Interviewer: A proline at the very end of the target's chain marks one edge of this site. The target is salt stress-induced protein from indica rice, and the binder is a 64-residue minibinder.

The target reads: TLVKIGLWGGNGGSAQDISVPPKKLLGVTIYSSDAIRSIAFNYIGVDGQEYAIGPWGGGEGTSTEIKLGSSEHIKEISGTHGPVYDLADIVTYLKIVTSANNTYEAGVPNGKEFSIPLQDSGHVVGFFGRSGTLIDAIGIYVHP

The starting design reads: SKEFIKKIAKQVIKTQTKLETGLEVEDELFDKLYSEVTEKVGEDDVLDEGFELFLKAFKKAESQ

The predicted pose of the binder on its target:
């Protein structure tokens, strides 16, 4: 069973989603400054094909690249969302911890906290959300 | 499966409730409130539409 969890963030921007149900996440690239500016990811769908999604949002800033090993998955994702620049509610910070205990952080904590501590309960296999020139909101797809 | 959804919901909702209120949700109370919320919105929507309902019900239960 595939589960969608979210959204965390604001109602600005445009909705972003994927069409082919994800089975395995391969990698994530995030650009950030004082906020999360863009996210891109690639995954293997239930049809066995690889899909490269995004980037959603704008470019520039600091890049954070996550390349997951063949048995590595994301076990925790957390962050904050709130006001930044002249925008009322934007994803400002993300922290991602993998099953190999690799930790990735992007952005600057500011605003309301959220945390999805899956551990061994499931694997993050994809994302959805809202974006304009920044990432307004983020959600995740979880597979057993 | 409903078992998988509840397992994930329990982790996410307990964590988020603690972040928002500073309080732990005991397992017995979680089960009661989860049942109440999923009766209203369905299990597929508990992690989307249902969290605010859960949090409201939790705060009410703690005030009693």
């Amino acid at each position: 069973t595939l589960v969608k969890i979210g959204l965390w963030g604001g109602n600005g921007g445009s909705a972003q989603d994927i069409s082919v149900p994800p089975k395995k996440l391969l990698g994530v690239t995030i650009y950030s400054s004082d906020a999360i500016r863009s996210i891109a990811f690639n995954y293997i769908g239930v049809d066995g094909q690889e899909y490269a999604i995004g980037p959603w949002g704008g470019g520039e800033g600091t890049s954070t690249e996550i390349k997951l090993g063949s048995s590595e998955h994301i076990k925790e994702i957390s962050g904050t969302h709130g006001p930044v620049y002249d925008l009322a509610d934007i994803v400002t910070y993300l922290k991602i911890v993998t099953s190999a205990n690799n930790t990735y952080e992007a952005g600057v904590p500011n605003g309301k906290e959220f945390s999805i501590p899956l551990q061994d309960s499931g694997h993050v296999v994809g994302f959805f959300g809202r974006s304009g020139t920044l990432i307004d909101a983020i959600g995740i797809y979880v597979h057993p | 499966s409903k078992e998988f959804i509840k397992k994930i919901a329990k982790q996410v909702i307990k964590t988020q409730t603690k972040l928002e209120t500073g309080l732990e949700v005991e397992d017995e109370l979680f089960d009661k409130l989860y049942s109440e919320v999923t009766e209203k919105v369905g299990e597929d929507d508990v992690l989307d539409e249902g969290f605010e309902l859960f949090l409201k019900a939790f705060k009410k239960a703690e005030s009693q």

How do they meet?

Designer: The binder's first helix runs from target Pro144 and Val3 along the stretch from Ser121 to Lys112, while binder Leu47 rests on target Ile5. All structures and binding outcomes here are computational estimates, not measurements.

Interviewer: What does Phe4Trp do, early in that helix?

Designer: It is predicted to strengthen binding slightly, and this mutant becomes the parent. Tryptophan keeps phenylalanine's contacts with target Val3, His143 and Pro144, adds Thr1 and Val142, and hydrogen-bonds to the Ser121 backbone. Its larger ring and NH donor may explain the gain.

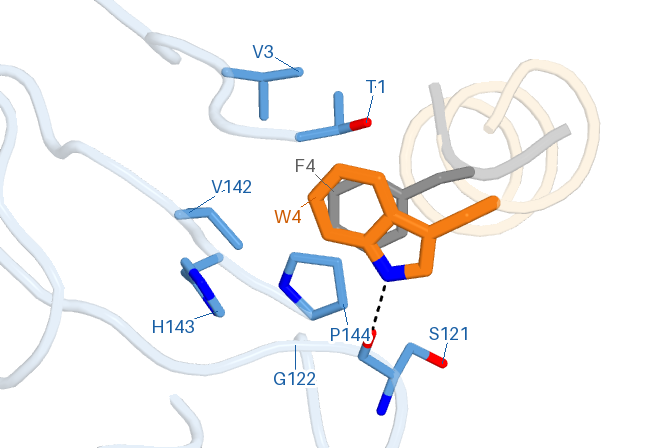
Phe4Trp near target Val3, Ser121 and Pro144, with the old side chain gray, the new one orange and target residues blue. Here and below, any dashes link polar atoms that lie close in one sampled model; a bond that most other predictions lack is treated as absent in the text.

Interviewer: And Ile8His, one turn along?

Designer: Computed binding drops sharply. Isoleucine lies against target Leu118 and Ser121, where a polar ring may fit badly. The mutant cannot be placed reliably, so its contacts are unknown.

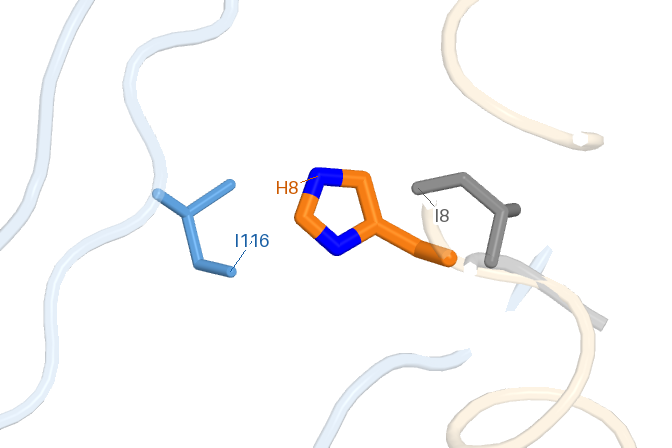
Ile8His near target Ile116, with the old binder laid onto the new pose.

Interviewer: How does Thr15Tyr fare, further down the helix?

Designer: It is a poorer predicted binder. Tyrosine keeps threonine's contact with target Pro117 and adds Ser115, but binder Ile8 loses target Leu118, and binder Leu19 loses target Glu113. The bulky ring may shift the helix.

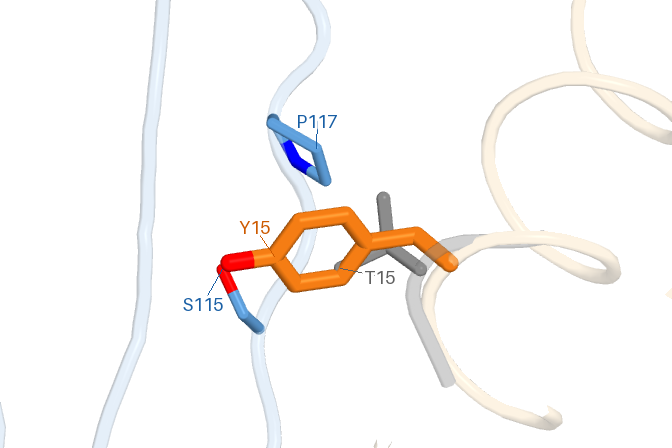
Thr15Tyr beside target Ser115 and Pro117.

Interviewer: What about Ser1Lys, at the binder's tip?

Designer: The modelled interface deteriorates. Either residue touches target Thr1. Binder Gln16 and Phe51 gain target Trp8, but binder Ile5 leaves Thr1, and binder Gln11 loses its hydrogen bond to the target Pro117 backbone. The local contact doesn't explain the decline.

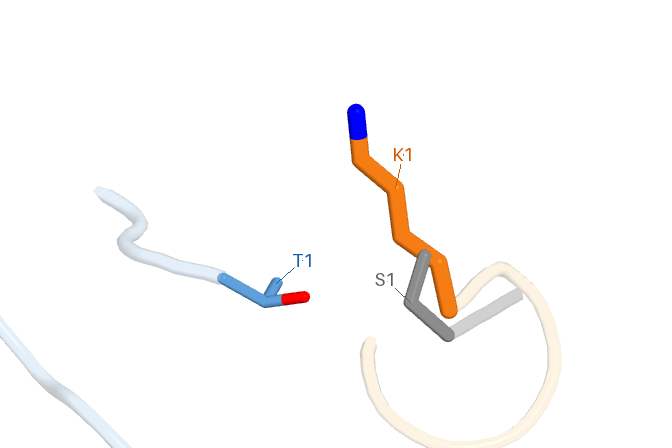
Ser1Lys beside target Thr1.

Interviewer: What comes of pairing helix edits in Ile8Met/Gln11Leu?

Designer: Computed binding is about level, so the parent stays. Methionine keeps target Ser121 but loses Leu118. Leucine trades glutamine's hydrogen bonds to target Pro117 and Ser121 for nonpolar contact with Pro117 and Leu118. Packing may offset the lost bonds, though the two edits' effects cannot be separated.

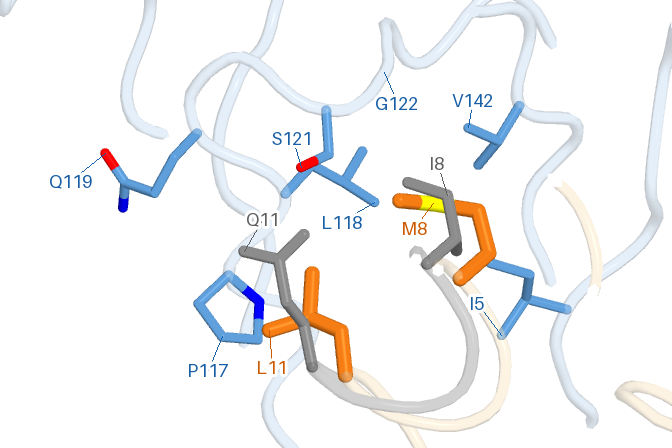
Ile8Met/Gln11Leu among target Pro117, Leu118 and Ser121.

Interviewer: And Asp48Gln, in the loop before the third helix?

Designer: It is predicted to strengthen binding greatly, and it joins Trp4 in the parent. Aspartate only grazes target Lys4 and Gly6, whereas glutamine settles against Lys4 and Phe128. A longer, neutral side chain plausibly reaches further and sits more comfortably beside an aromatic ring.

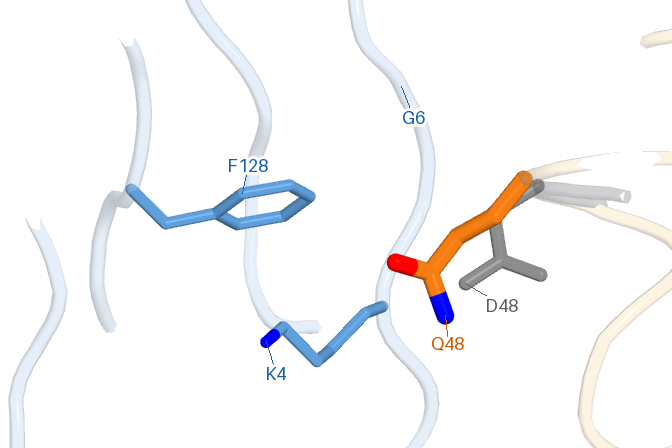
Asp48Gln with target Lys4, Gly6 and Phe128.

Interviewer: Back in the first helix, what does Ile8Leu do?

Designer: Predicted binding hardly moves, and isoleucine stays. Leucine touches target Val142 instead of Leu118 and Ser121. Together with the methionine and histidine mutants, that suggests nonpolar character matters more here than exact shape.

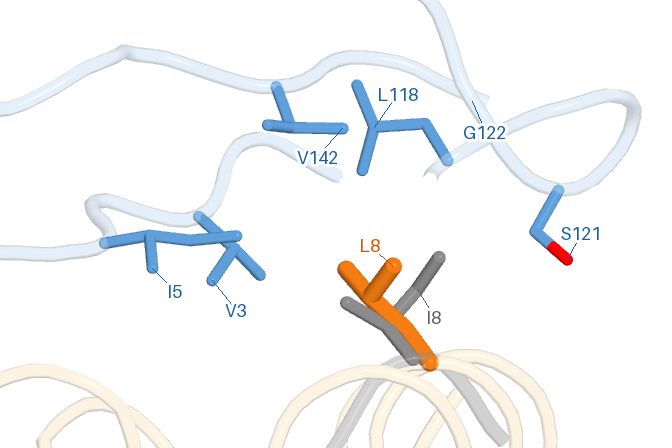
Ile8Leu among target Leu118, Ser121 and Val142.

Interviewer: What happens with Trp4Phe in this parent?

Designer: Computed binding goes down. Phenylalanine retains target Thr1, Val3, His143 and Pro144 but gives up Val142 and the Ser121 backbone bond. A new contact between binder Lys7 and that serine apparently doesn't compensate.

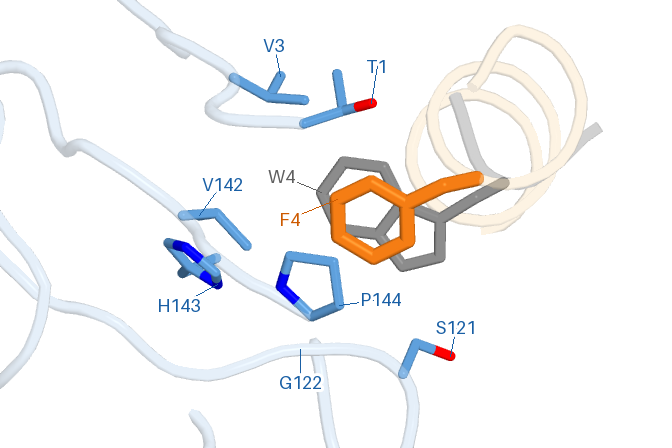
Trp4Phe near target Val3, Ser121, Val142 and Pro144.

Interviewer: And Trp4Phe/Glu20Asp, which alters both ends of the helix?

Designer: This mutant is a slightly better predicted binder, and both edits enter the parent. Phe4 touches only target Val3 and Pro144, while the shorter Asp20 loses glutamate's salt bridge to target Lys112 and scarcely reaches it. Since Trp4Phe alone is unfavorable, Glu20Asp appears responsible in this background, though the contacts don't show why.

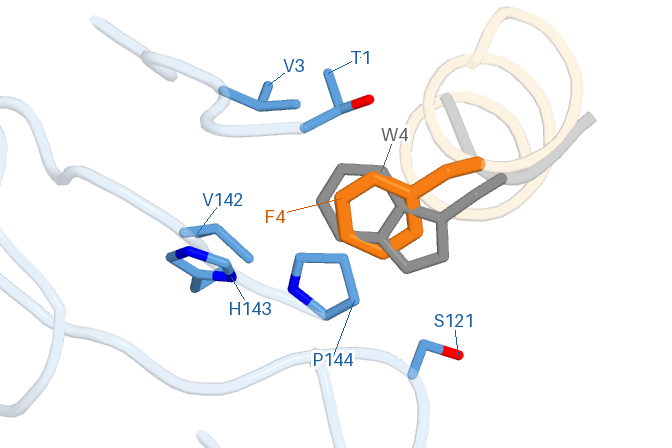
The Trp4Phe edit near target Val3, His143 and Pro144.

Interviewer: How does Ser1His/Phe4Trp compare with that?

Designer: It is predicted to weaken binding. Histidine touches and hydrogen-bonds to target Thr1, replacing serine's backbone bond, and tryptophan recovers its broad contacts, including the bond to target Ser121. Ser1Lys makes histidine a suspect, but neither edit is isolated in this parent.

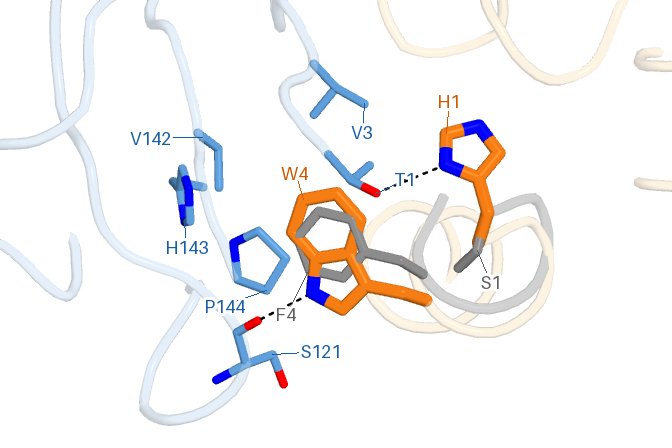
Ser1His/Phe4Trp near target Thr1, Ser121 and Pro144.

Interviewer: What about Gln48Asp in the loop?

Designer: The modelled interface deteriorates badly. Glutamine's contact with target Lys4 disappears, and aspartate merely brushes Gly6 and Leu7. Binder Leu47 also loses its backbone hydrogen bond with target Gly6, and binder Phe51 leaves target Trp8. Glutamine seems to help seat this whole region.

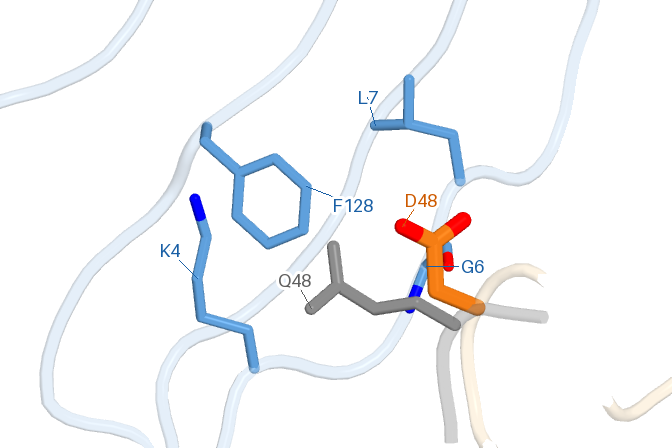
Gln48Asp with target Lys4, Gly6, Leu7 and Phe128.

Interviewer: Where does Phe4Leu leave things?

Designer: Computed binding slips slightly. Leucine keeps target Pro144 but loses Val3, and binder Ile8 shifts from target Leu118 to Pro144. A smaller nonpolar side chain probably covers this patch less well.

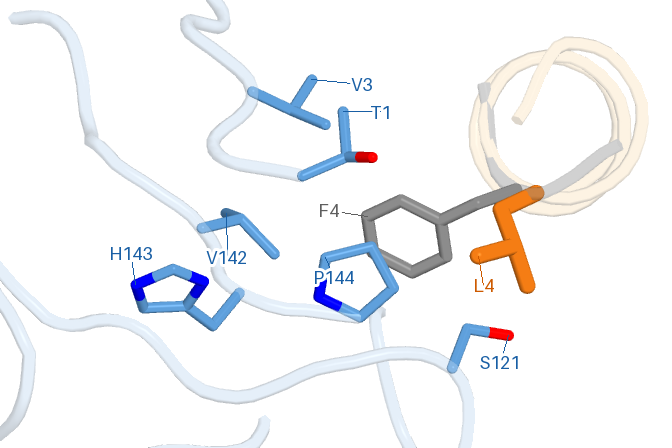
Phe4Leu near target Val3 and Pro144.

Interviewer: And Thr15Phe?

Designer: That is a far poorer predicted binder. The ring lies on target Phe114 and Ser115 instead of Pro117. Binder Ile8 and Gln11 both lose target Ser121, and binder Gln16 loses target Phe114. As with tyrosine, bulk here seems to disturb contacts along the helix.

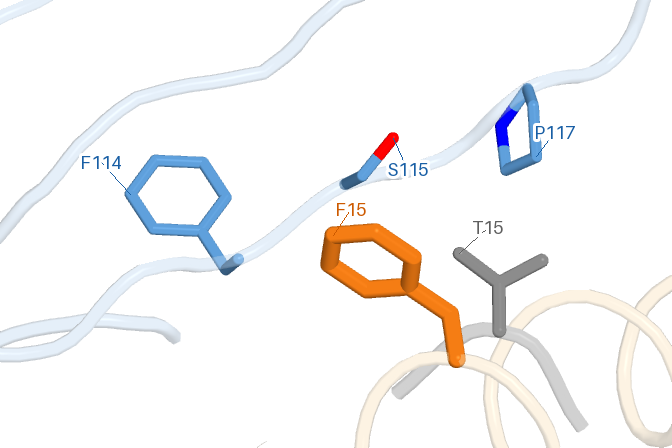
Thr15Phe beside target Phe114, Ser115 and Pro117.

Interviewer: What does Phe4Gln do?

Designer: It is predicted to weaken binding, so the parent stands. Like leucine, glutamine keeps target Pro144 and loses Val3, but the cost is clearer, perhaps because a polar amide suits this nonpolar patch less.

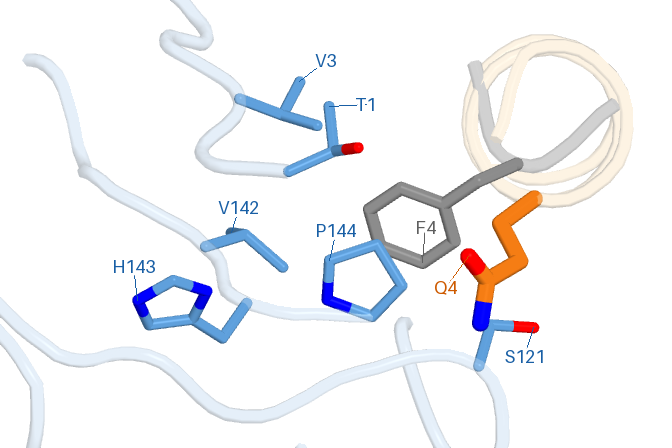
Phe4Gln near target Val3 and Pro144.

Interviewer: Which design comes out best overall?

Designer: The one carrying Glu20Asp/Asp48Gln, with position 4 back at phenylalanine. It is a far better predicted binder than the start, and its interface is modelled with confidence.

Its sequence is: SKEFIKKIAKQVIKTQTKLDTGLEVEDELFDKLYSEVTEKVGEDDVLQEGFELFLKAFKKAESQ

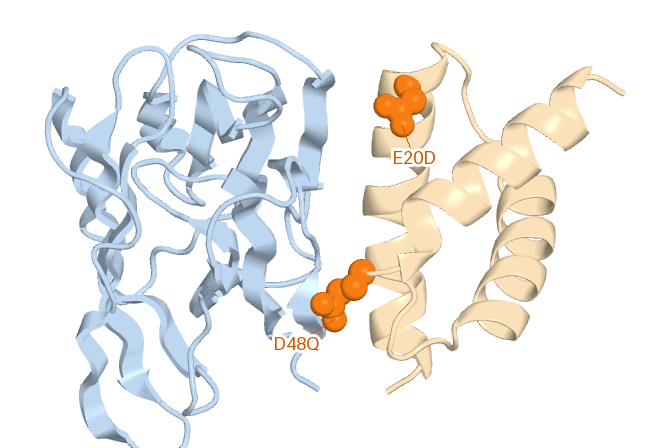
The final complex, with the target pale blue, the binder pale orange and the Glu20Asp/Asp48Gln side chains as orange spheres.

Interviewer: So what does this target want from a binder?

Designer: Most clearly, the predictions favor glutamine over aspartate at binder position 48, against target Lys4, with neighboring binder Leu47 bonded to the target's backbone. On the helix, they favor an aromatic residue at 4 over target Val3 and Pro144, an aliphatic one at 8 near target Leu118, and compact threonine at 15 on target Pro117. Binder Gln11 and Gln16 supply hydrogen bonds, although Gln11 seems replaceable and Gln16 is never varied.

Aspartate is preferred at 20 alongside Phe4, so the salt bridge to target Lys112 looks dispensable. The predictions argue against aromatic rings at 15, histidine at 8, glutamine at 4 and lysine, or possibly histidine, in place of binder Ser1.